# Mutating a minibinder against a PqqD family protein

The target was a PqqD family protein from Phytoactinopolyspora.

Target sequence: MADSVPMADPSVREMEIDGDITLFHAATQTALVLNGTASDVWRLIDGERTLEEIVAALDQAYDADPETVRAGVDSALTQLREHGLLASGNSSISTNTSSGR

Starting minibinder: SEIEKIKELLLEVFREYLKDRPKIIKKLEEAEDDDIFYLIVAFVRFLKYLKKNGITDERKYKIFSYMENHFPNFDFSNIKELLESQ

The two are predicted to dock like this:
Amino acid sequence: MADSVPMADPSVREMEIDGDITLFHAATQTALVLNGTASDVWRLIDGERTLEEIVAALDQAYDADPETVRAGVDSALTQLREHGLLASGNSSISTNTSSGR
Amino acid sequence: SEIEKIKELLLEVFREYLKDRPKIIKKLEEAEDDDIFYLIVAFVRFLKYLKKNGITDERKYKIFSYMENHFPNFDFSNIKELLESQ
Repeated sequence: MADSVPMADPSVREMEIDGDITLFHAATQTALVLNGTASDVWRLIDGERTLEEIVAALDQAYDADPETVRAGVDSALTQLREHGLLASGNSSISTNTSSGR
Repeated sequence: SEIEKIKELLLEVFREYLKDRPKIIKKLEEAEDDDIFYLIVAFVRFLKYLKKNGITDERKYKIFSYMENHFPNFDFSNIKELLESQ
């Protein structure tokens, strides 16, 4: 079983403001102000952690219902992808089911 | 120009509200006029300060309008949500 491994786009600039991260991506003409949860997700994105490992780390930190934590992670990753702030999924499995693992 | 008005207003509000943070004021003074990243960071700091302290300041709308006019191809939708939140 393979899990996605999110990776930050290397051209993204970031600044922490009052504990929350603001991201800037000139190539896509985008700025995104992350909330506290999304900021924590971004801090865990290192091109090595799988989605499941990010969720597990936040489960420990938040002492929250795992389903709620997973939904927050999924929402944050969707937001980051929509703004072009993540590298394509080259570092793990393909979304093409024919290639498998 | 609109870029000069953006920077002037941001410095004005920083000197009014954030005078105990001279390093961020200095960085704003030294930023290139066309480096939208530093303008966005400064504006987000201002918006978060207003929200944290429950302050109303009409200059946030002026600054945002000048930014939209000067950078018409930039997607300000996320920052606009912050501008309009409490």

All structures and binding outcomes here were predicted by computer, and none was measured.

## Helix 3 and the loop before helix 5

The first mutant carried V41A, R45Y and N73A; relative to the starting design, which served as the reference, predicted binding deteriorated. In the binder's helix 3, Ala41 kept valine's contact with target Met15 and added Ile17, while Tyr45 stayed against target Ile17 and hydrogen-bonded to Asp18. Loop position 73 only grazed target Gln29 either way. However, binder Ile36, Ile40 and Val44 lost contact with target Phe24, Ala31 and Ile17, respectively, which may have outweighed the gains.

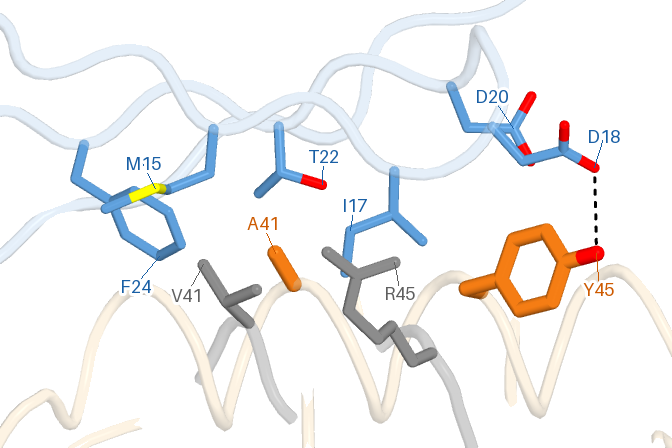
R45Y and V41A near target Met15, Ile17 and Asp18, with old side chains gray, new ones orange and target residues blue. These views use one predicted model apiece and draw its polar contacts as dashes; the text counts only contacts that most of the models share.

What R45V, N73K and N78F produced was much weaker predicted binding, with no reliable placement on the target. Binder Asn78, in helix 5, had rested against target Leu32 and hydrogen-bonded to the Val33 backbone. A phenylalanine side chain cannot make that bond, though the other mutations may also have contributed.

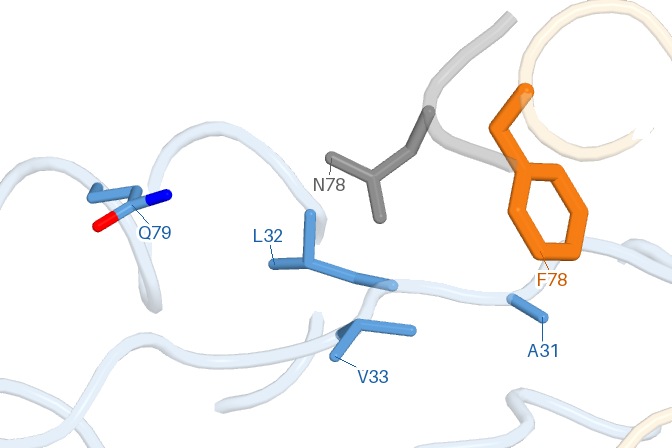
N78F beside target Ala31, Leu32 and Val33.

Following R45W, F74Y and I79F, predicted binding was reduced. The binder's loop residue Phe74 had nestled among target Phe24, Gln29, Thr30 and Ala31, and tyrosine lost Ala31, perhaps shifting to accommodate its hydroxyl. Binder Trp45 retained target Ile17, Phe79 gained contact with Ala31 and Val33, and Lys52 formed a salt bridge with Asp18, without a net benefit.

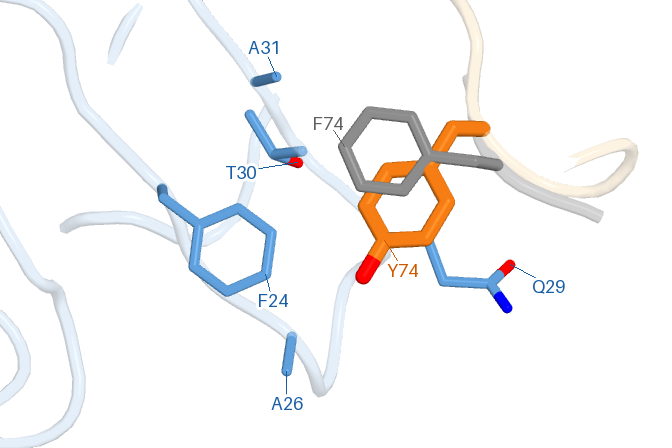
F74Y among target Phe24, Gln29, Thr30 and Ala31.

With V44L, F74L and L82Y, the binder was predicted to underperform the reference by a wide margin. Binder Leu44 added target Thr22 to its Ile17 and Val33 contacts, and Tyr82 stayed against Val33. Binder Leu74 gained a backbone hydrogen bond to target Gln29 but let go of Phe24 and Ala31, and binder Ile40 also lost Ala31. Leucine probably could not cover the surface that the flat ring had.

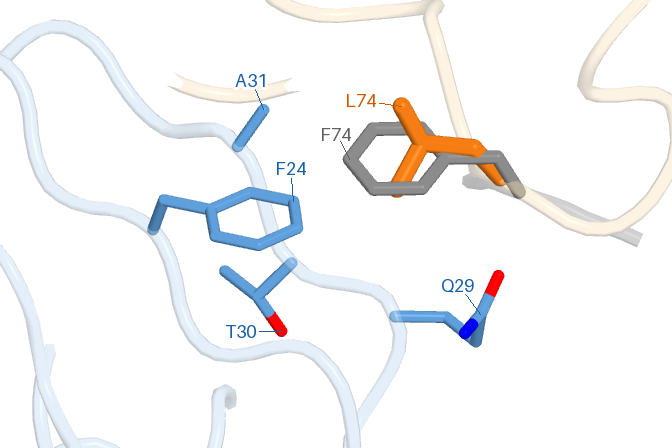
F74L with target Phe24, Gln29, Thr30 and Ala31.

For Y38A, V41A and N73A, modelled binding deteriorated. Binder Ala41 still met target Met15, but the faint contact between binder Tyr38 and target Arg13 disappeared, as did the salt bridge from binder Asp35 to that arginine. Trimming helix 3 may have loosened this edge of the interface.

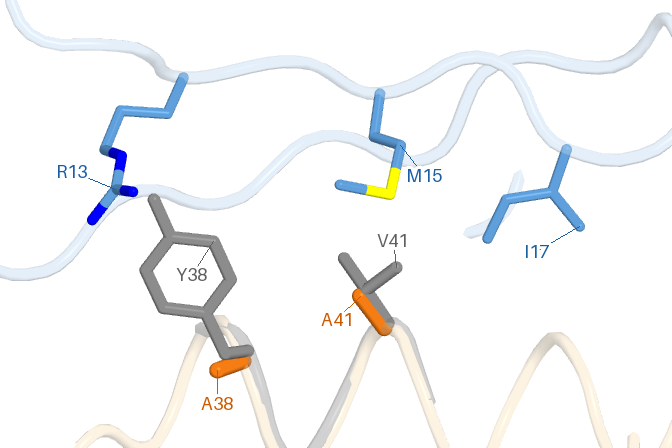
V41A and Y38A facing target Arg13, Met15 and Ile17.

## The surface around target Phe24

I40M, N78Y and L82W produced far weaker predicted binding and no dependable complex. Binder Ile40 had lain against target Phe24 and Ala31, while Asn78 and Leu82 had covered target Leu32 and Val33. Two large aromatics plausibly crowded that strand, although methionine's flexibility could also have been costly.

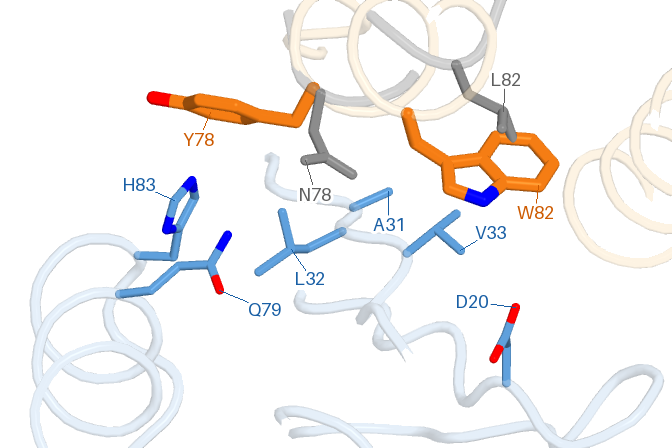
N78Y and L82W near target Leu32, Val33 and His83.

After F37M and F74N, predicted binding fell sharply, and the binder could not be placed with confidence. Binder Phe37, in helix 3, had contacted target Arg13, Glu14 and Phe24. This mutant thus removed both rings touching target Phe24, leaving a flexible chain and a small polar amide that probably covered it poorly.

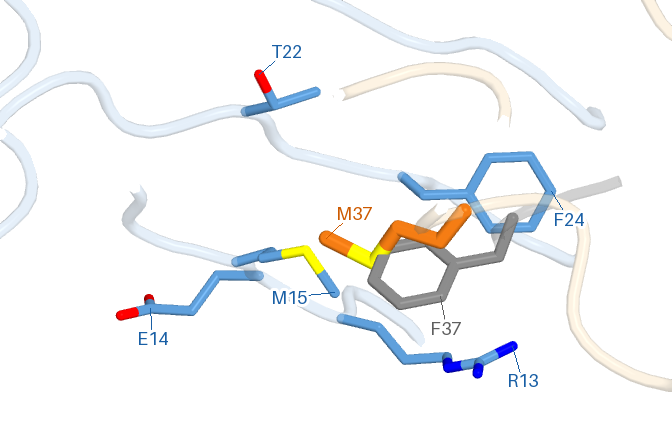
F37M near target Arg13, Glu14 and Phe24.

The Y38V and V41L mutant was predicted to do far worse than the reference, with no trustworthy binding mode. Binder Tyr38 had only brushed target Arg13, and Val41 had leaned on Met15. Leucine preserved the hydrophobic character at 41, so the old contacts offered little explanation.

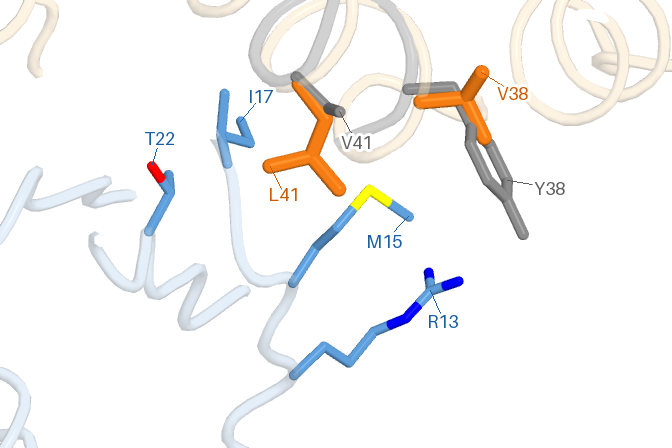
V41L and Y38V near target Arg13, Met15 and Ile17.

With F37Y and F74H, predicted binding deteriorated severely, leaving the binder's position uncertain. Both positions remained aromatic, but each brought a polar group toward target Phe24. Burying such groups without hydrogen-bond partners is costly, which could explain why keeping the rings was insufficient.

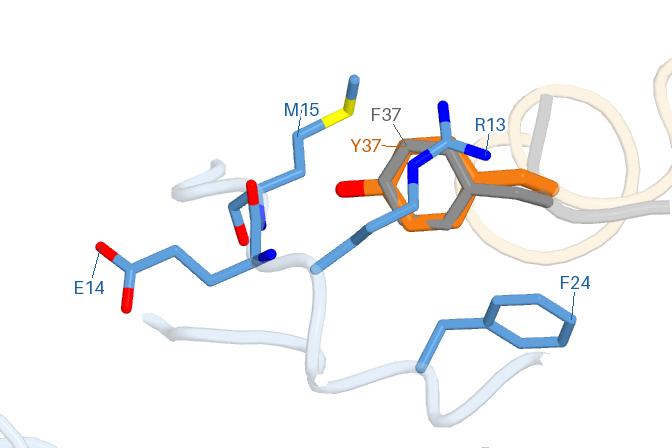
F37Y beside target Arg13, Glu14, Met15 and Phe24.

What came of I40Y, R45H and F74L was much weaker predicted binding, again without a credible complex. Binder Ile40 and Phe74 had shared target Phe24 and Ala31, and Arg45 had touched Ile17. Enlarging one partner while shrinking the other may have spoiled their joint fit.

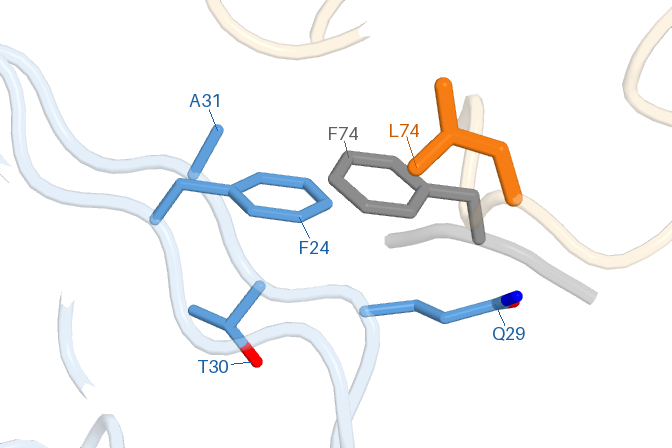
F74L near target Phe24, Gln29, Thr30 and Ala31.

## The strand from target Gln29 to Val33

Following D75N and N78S, predicted binding was enhanced, and this mutant became the reference. The binder's loop residue Asn75 kept aspartate's backbone-to-backbone hydrogen bond with target Gln29 and added contact with Thr30. Binder Ser78 preserved both the target Leu32 contact and the hydrogen bond to the Val33 backbone, although binder Leu82 eased away from Val33. Removing a charge and shortening a polar side chain may have let this segment settle against the strand, but neither mutation was tested alone.

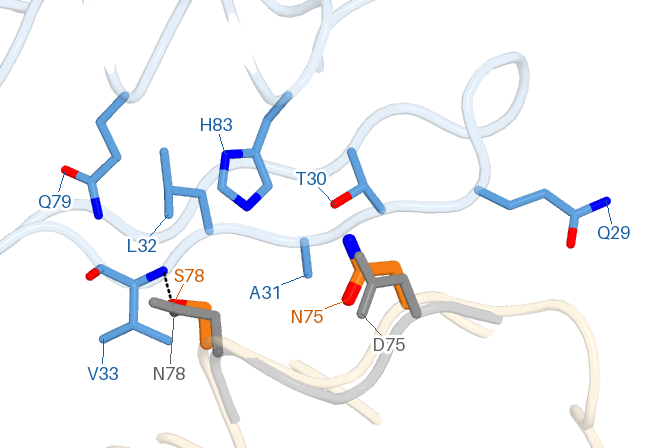
N78S and D75N along target Gln29, Thr30, Leu32 and Val33.

Carrying I40A, N75K and S78I, the binder was predicted to fall far short of the new reference and had no reliable docked position. Alanine removed most of the side chain that had met target Phe24 and Ala31, and lysine placed a charge near Thr30. Isoleucine lacked the hydroxyl that had suited binder Ser78 to the target's Val33 backbone.

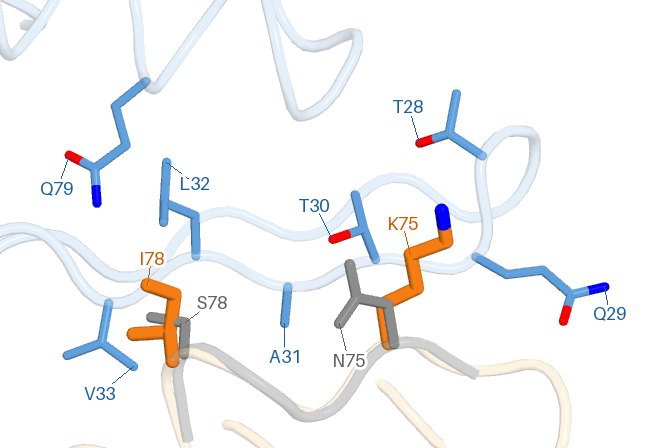
S78I and N75K, laid onto the earlier design's pose, beside target Gln29, Thr30, Leu32 and Val33.

For V41I, F74L and S78A, computed binding deteriorated greatly. Binder Ile41 reached target Ile17 and Thr22 as well as Met15, but Leu74 held only Phe24 and Ala31, giving up Gln29 and Thr30. Binder Asn75 lost target Thr30 too, and Ala78 kept Leu32 without the hydrogen bond to Val33. The loosened grip on this strand was the likeliest cause.

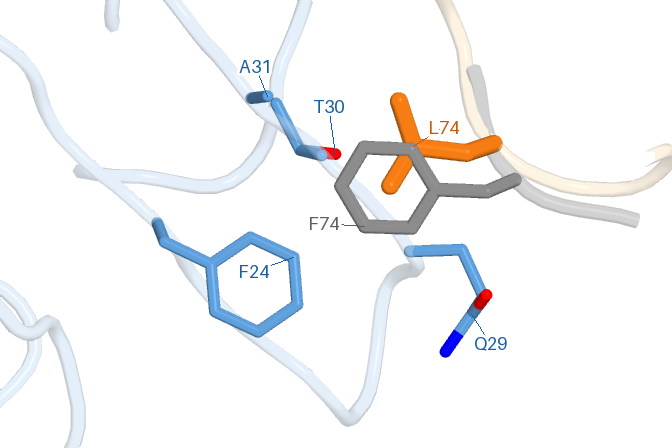
F74L between target Phe24, Gln29, Thr30 and Ala31.

V41L, S78Q and L82K produced far weaker predicted binding and no convincing placement. Glutamine can donate a hydrogen bond, but it may have been too long to replace binder Ser78 at the target's Val33 backbone. Lysine added charge near that valine, and leucine at binder position 41, facing target Met15, had already appeared in another unplaceable mutant.

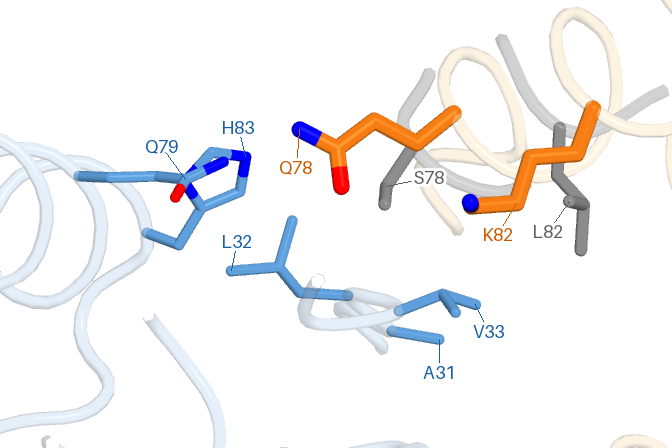
S78Q and L82K near target Leu32, Val33 and His83.

## Target Met15 and Ile17, and back to Phe24

After I36L, R45A and E58D, predicted binding improved, so all three were carried into the reference. Binder Leu36 kept the contact with target Phe24, and position 58 had no lasting contact before or after. Binder Ala45 only skimmed target Ile17, and Lys48 lost that contact, but binder Arg21 gained a salt bridge with target Asp18. Removing the long arginine at 45 may have allowed that adjustment, though the credit could not be assigned.

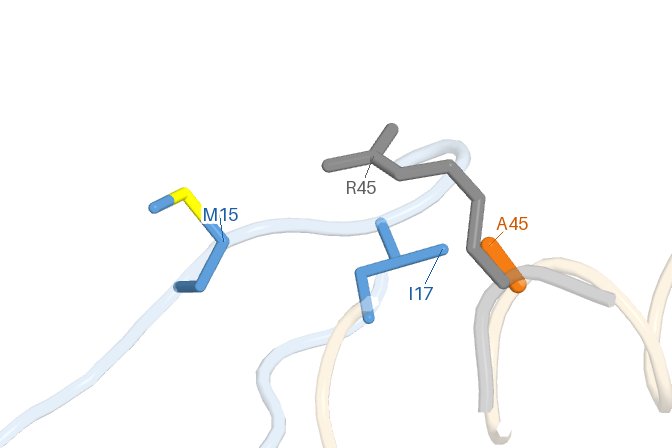
R45A facing target Met15 and Ile17.

The E2Y, K27P and V41W mutant was predicted to outperform the reference and replaced it. Binder positions 2 and 27, in helices 1 and 2, stayed clear of the target. Binder Trp41 lay across target Met15 and Ile17, as valine had by then, but offered a broader hydrophobic face. Binder Ile40 gained target Met15, and Ala45 and Lys48 closed onto Ile17, while Val44 lost Val33. Tryptophan was the plausible contributor, although the distant mutations could have acted through the fold.

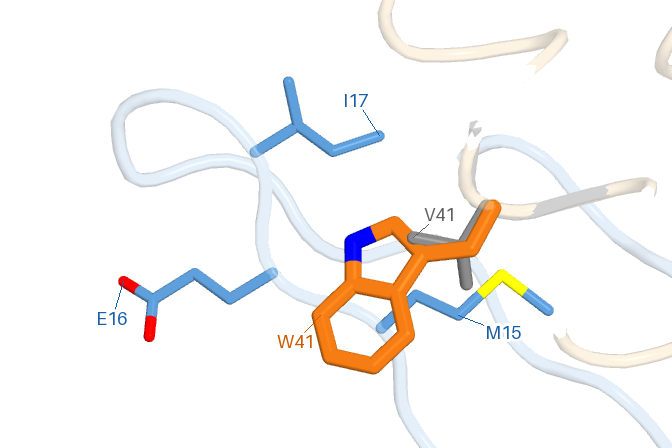
V41W against target Met15, Glu16 and Ile17.

With R21K, F74M and N75P, predicted binding deteriorated drastically, and no reliable complex emerged. Lysine kept the charge that had paired with target Asp18, but methionine removed the ring beside target Phe24. Proline lacks a backbone NH and restricts loop shape, so it may have disrupted the hydrogen bond between binder position 75 and target Gln29.

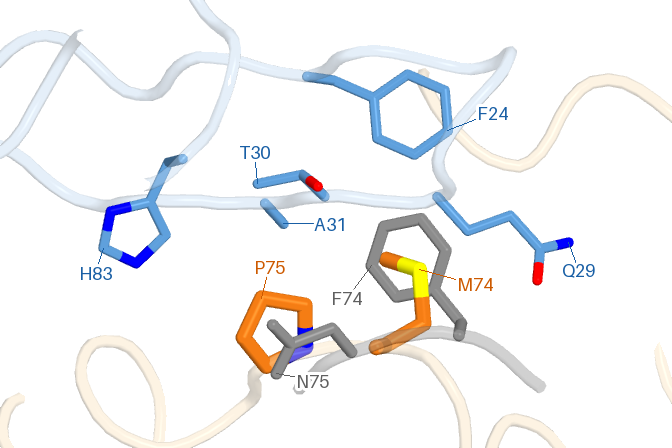
F74M and N75P near target Phe24, Gln29 and Thr30.

What Y38F and F74L yielded was much weaker predicted binding. Binder Phe38 merely grazed target Met15 instead of Arg13, while Leu74 lost Phe24 and Ala31. Binder Leu36, Ile40 and Asn75 lost target Phe24, Met15 and Thr30, respectively. Binder Phe37 picked up target Thr22 and Leu23, and Val44 regained Val33, suggesting that the interface had shifted to a poorer fit.

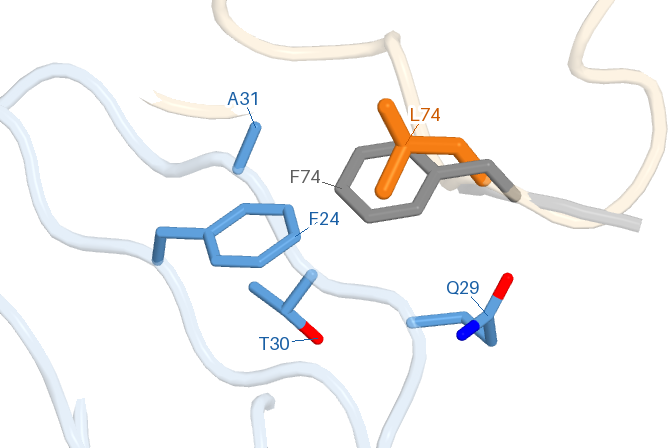
F74L alongside target Phe24, Gln29, Thr30 and Ala31.

Following F37P, I40L and A45V, predicted binding was greatly reduced, with the binder's placement unresolved. Proline removed a ring that had spanned target Arg13, Glu14, Met15 and Phe24, and may have distorted helix 3. The other mutations reshaped the side chains meeting target Met15, Phe24 and Ile17.

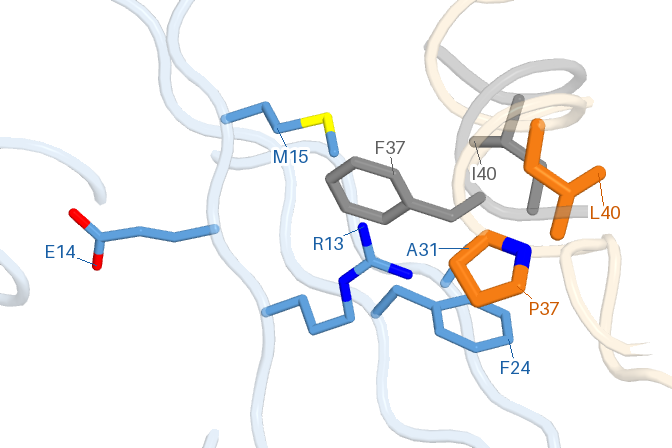
F37P and I40L near target Arg13, Met15 and Phe24.

## The whole interface

The best design combined E2Y, K27P, I36L, V41W, R45A, E58D, D75N and N78S. It was predicted to bind far better than the starting design, with a confidently modelled interface.

Final sequence: SYIEKIKELLLEVFREYLKDRPKIIKPLEEAEDDDLFYLIWAFVAFLKYLKKNGITDDRKYKIFSYMENHFPNFNFSSIKELLESQ

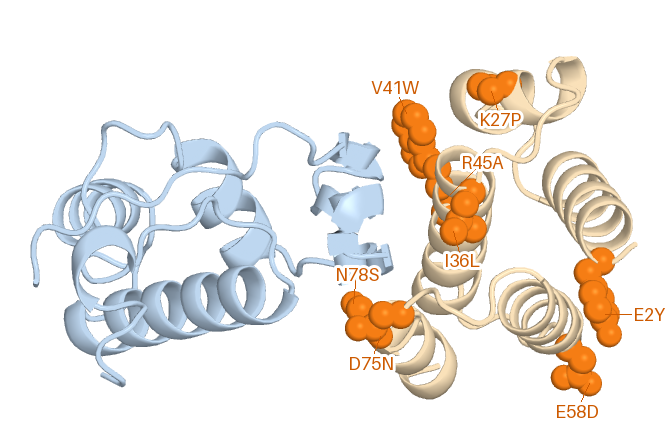
The final complex, with the target pale blue, the binder pale orange and side chains that differ from the start as orange spheres.

The predictions favored a hydrophobic core around target Phe24, built from binder Phe37, Ile40 and Phe74, with Leu36 alongside. Every mutant that replaced one of the first three did worse, even with similar side chains, though always in company with other mutations. Phe74 had the most support, since leucine never covered target Phe24, Gln29, Thr30 and Ala31 together.

Over target Met15 and Ile17, the favored arrangement was a broad tryptophan at binder position 41 and a small alanine at 45, with Val44 adding contact. Along the target's Gln29 to Val33 strand, it was a neutral residue at 75 that kept its backbone hydrogen bond, a small hydrogen-bond donor at 78 and leucine at 82. At the edges, binder Arg21, Asp35 and Lys48 paired with target Asp18, Arg13 and Asp20, respectively.

The predictions argued against polar groups or smaller side chains in the Phe24 core, bulk at binder position 78, proline at 37 or 75, and trading core contacts for new ones at the rim.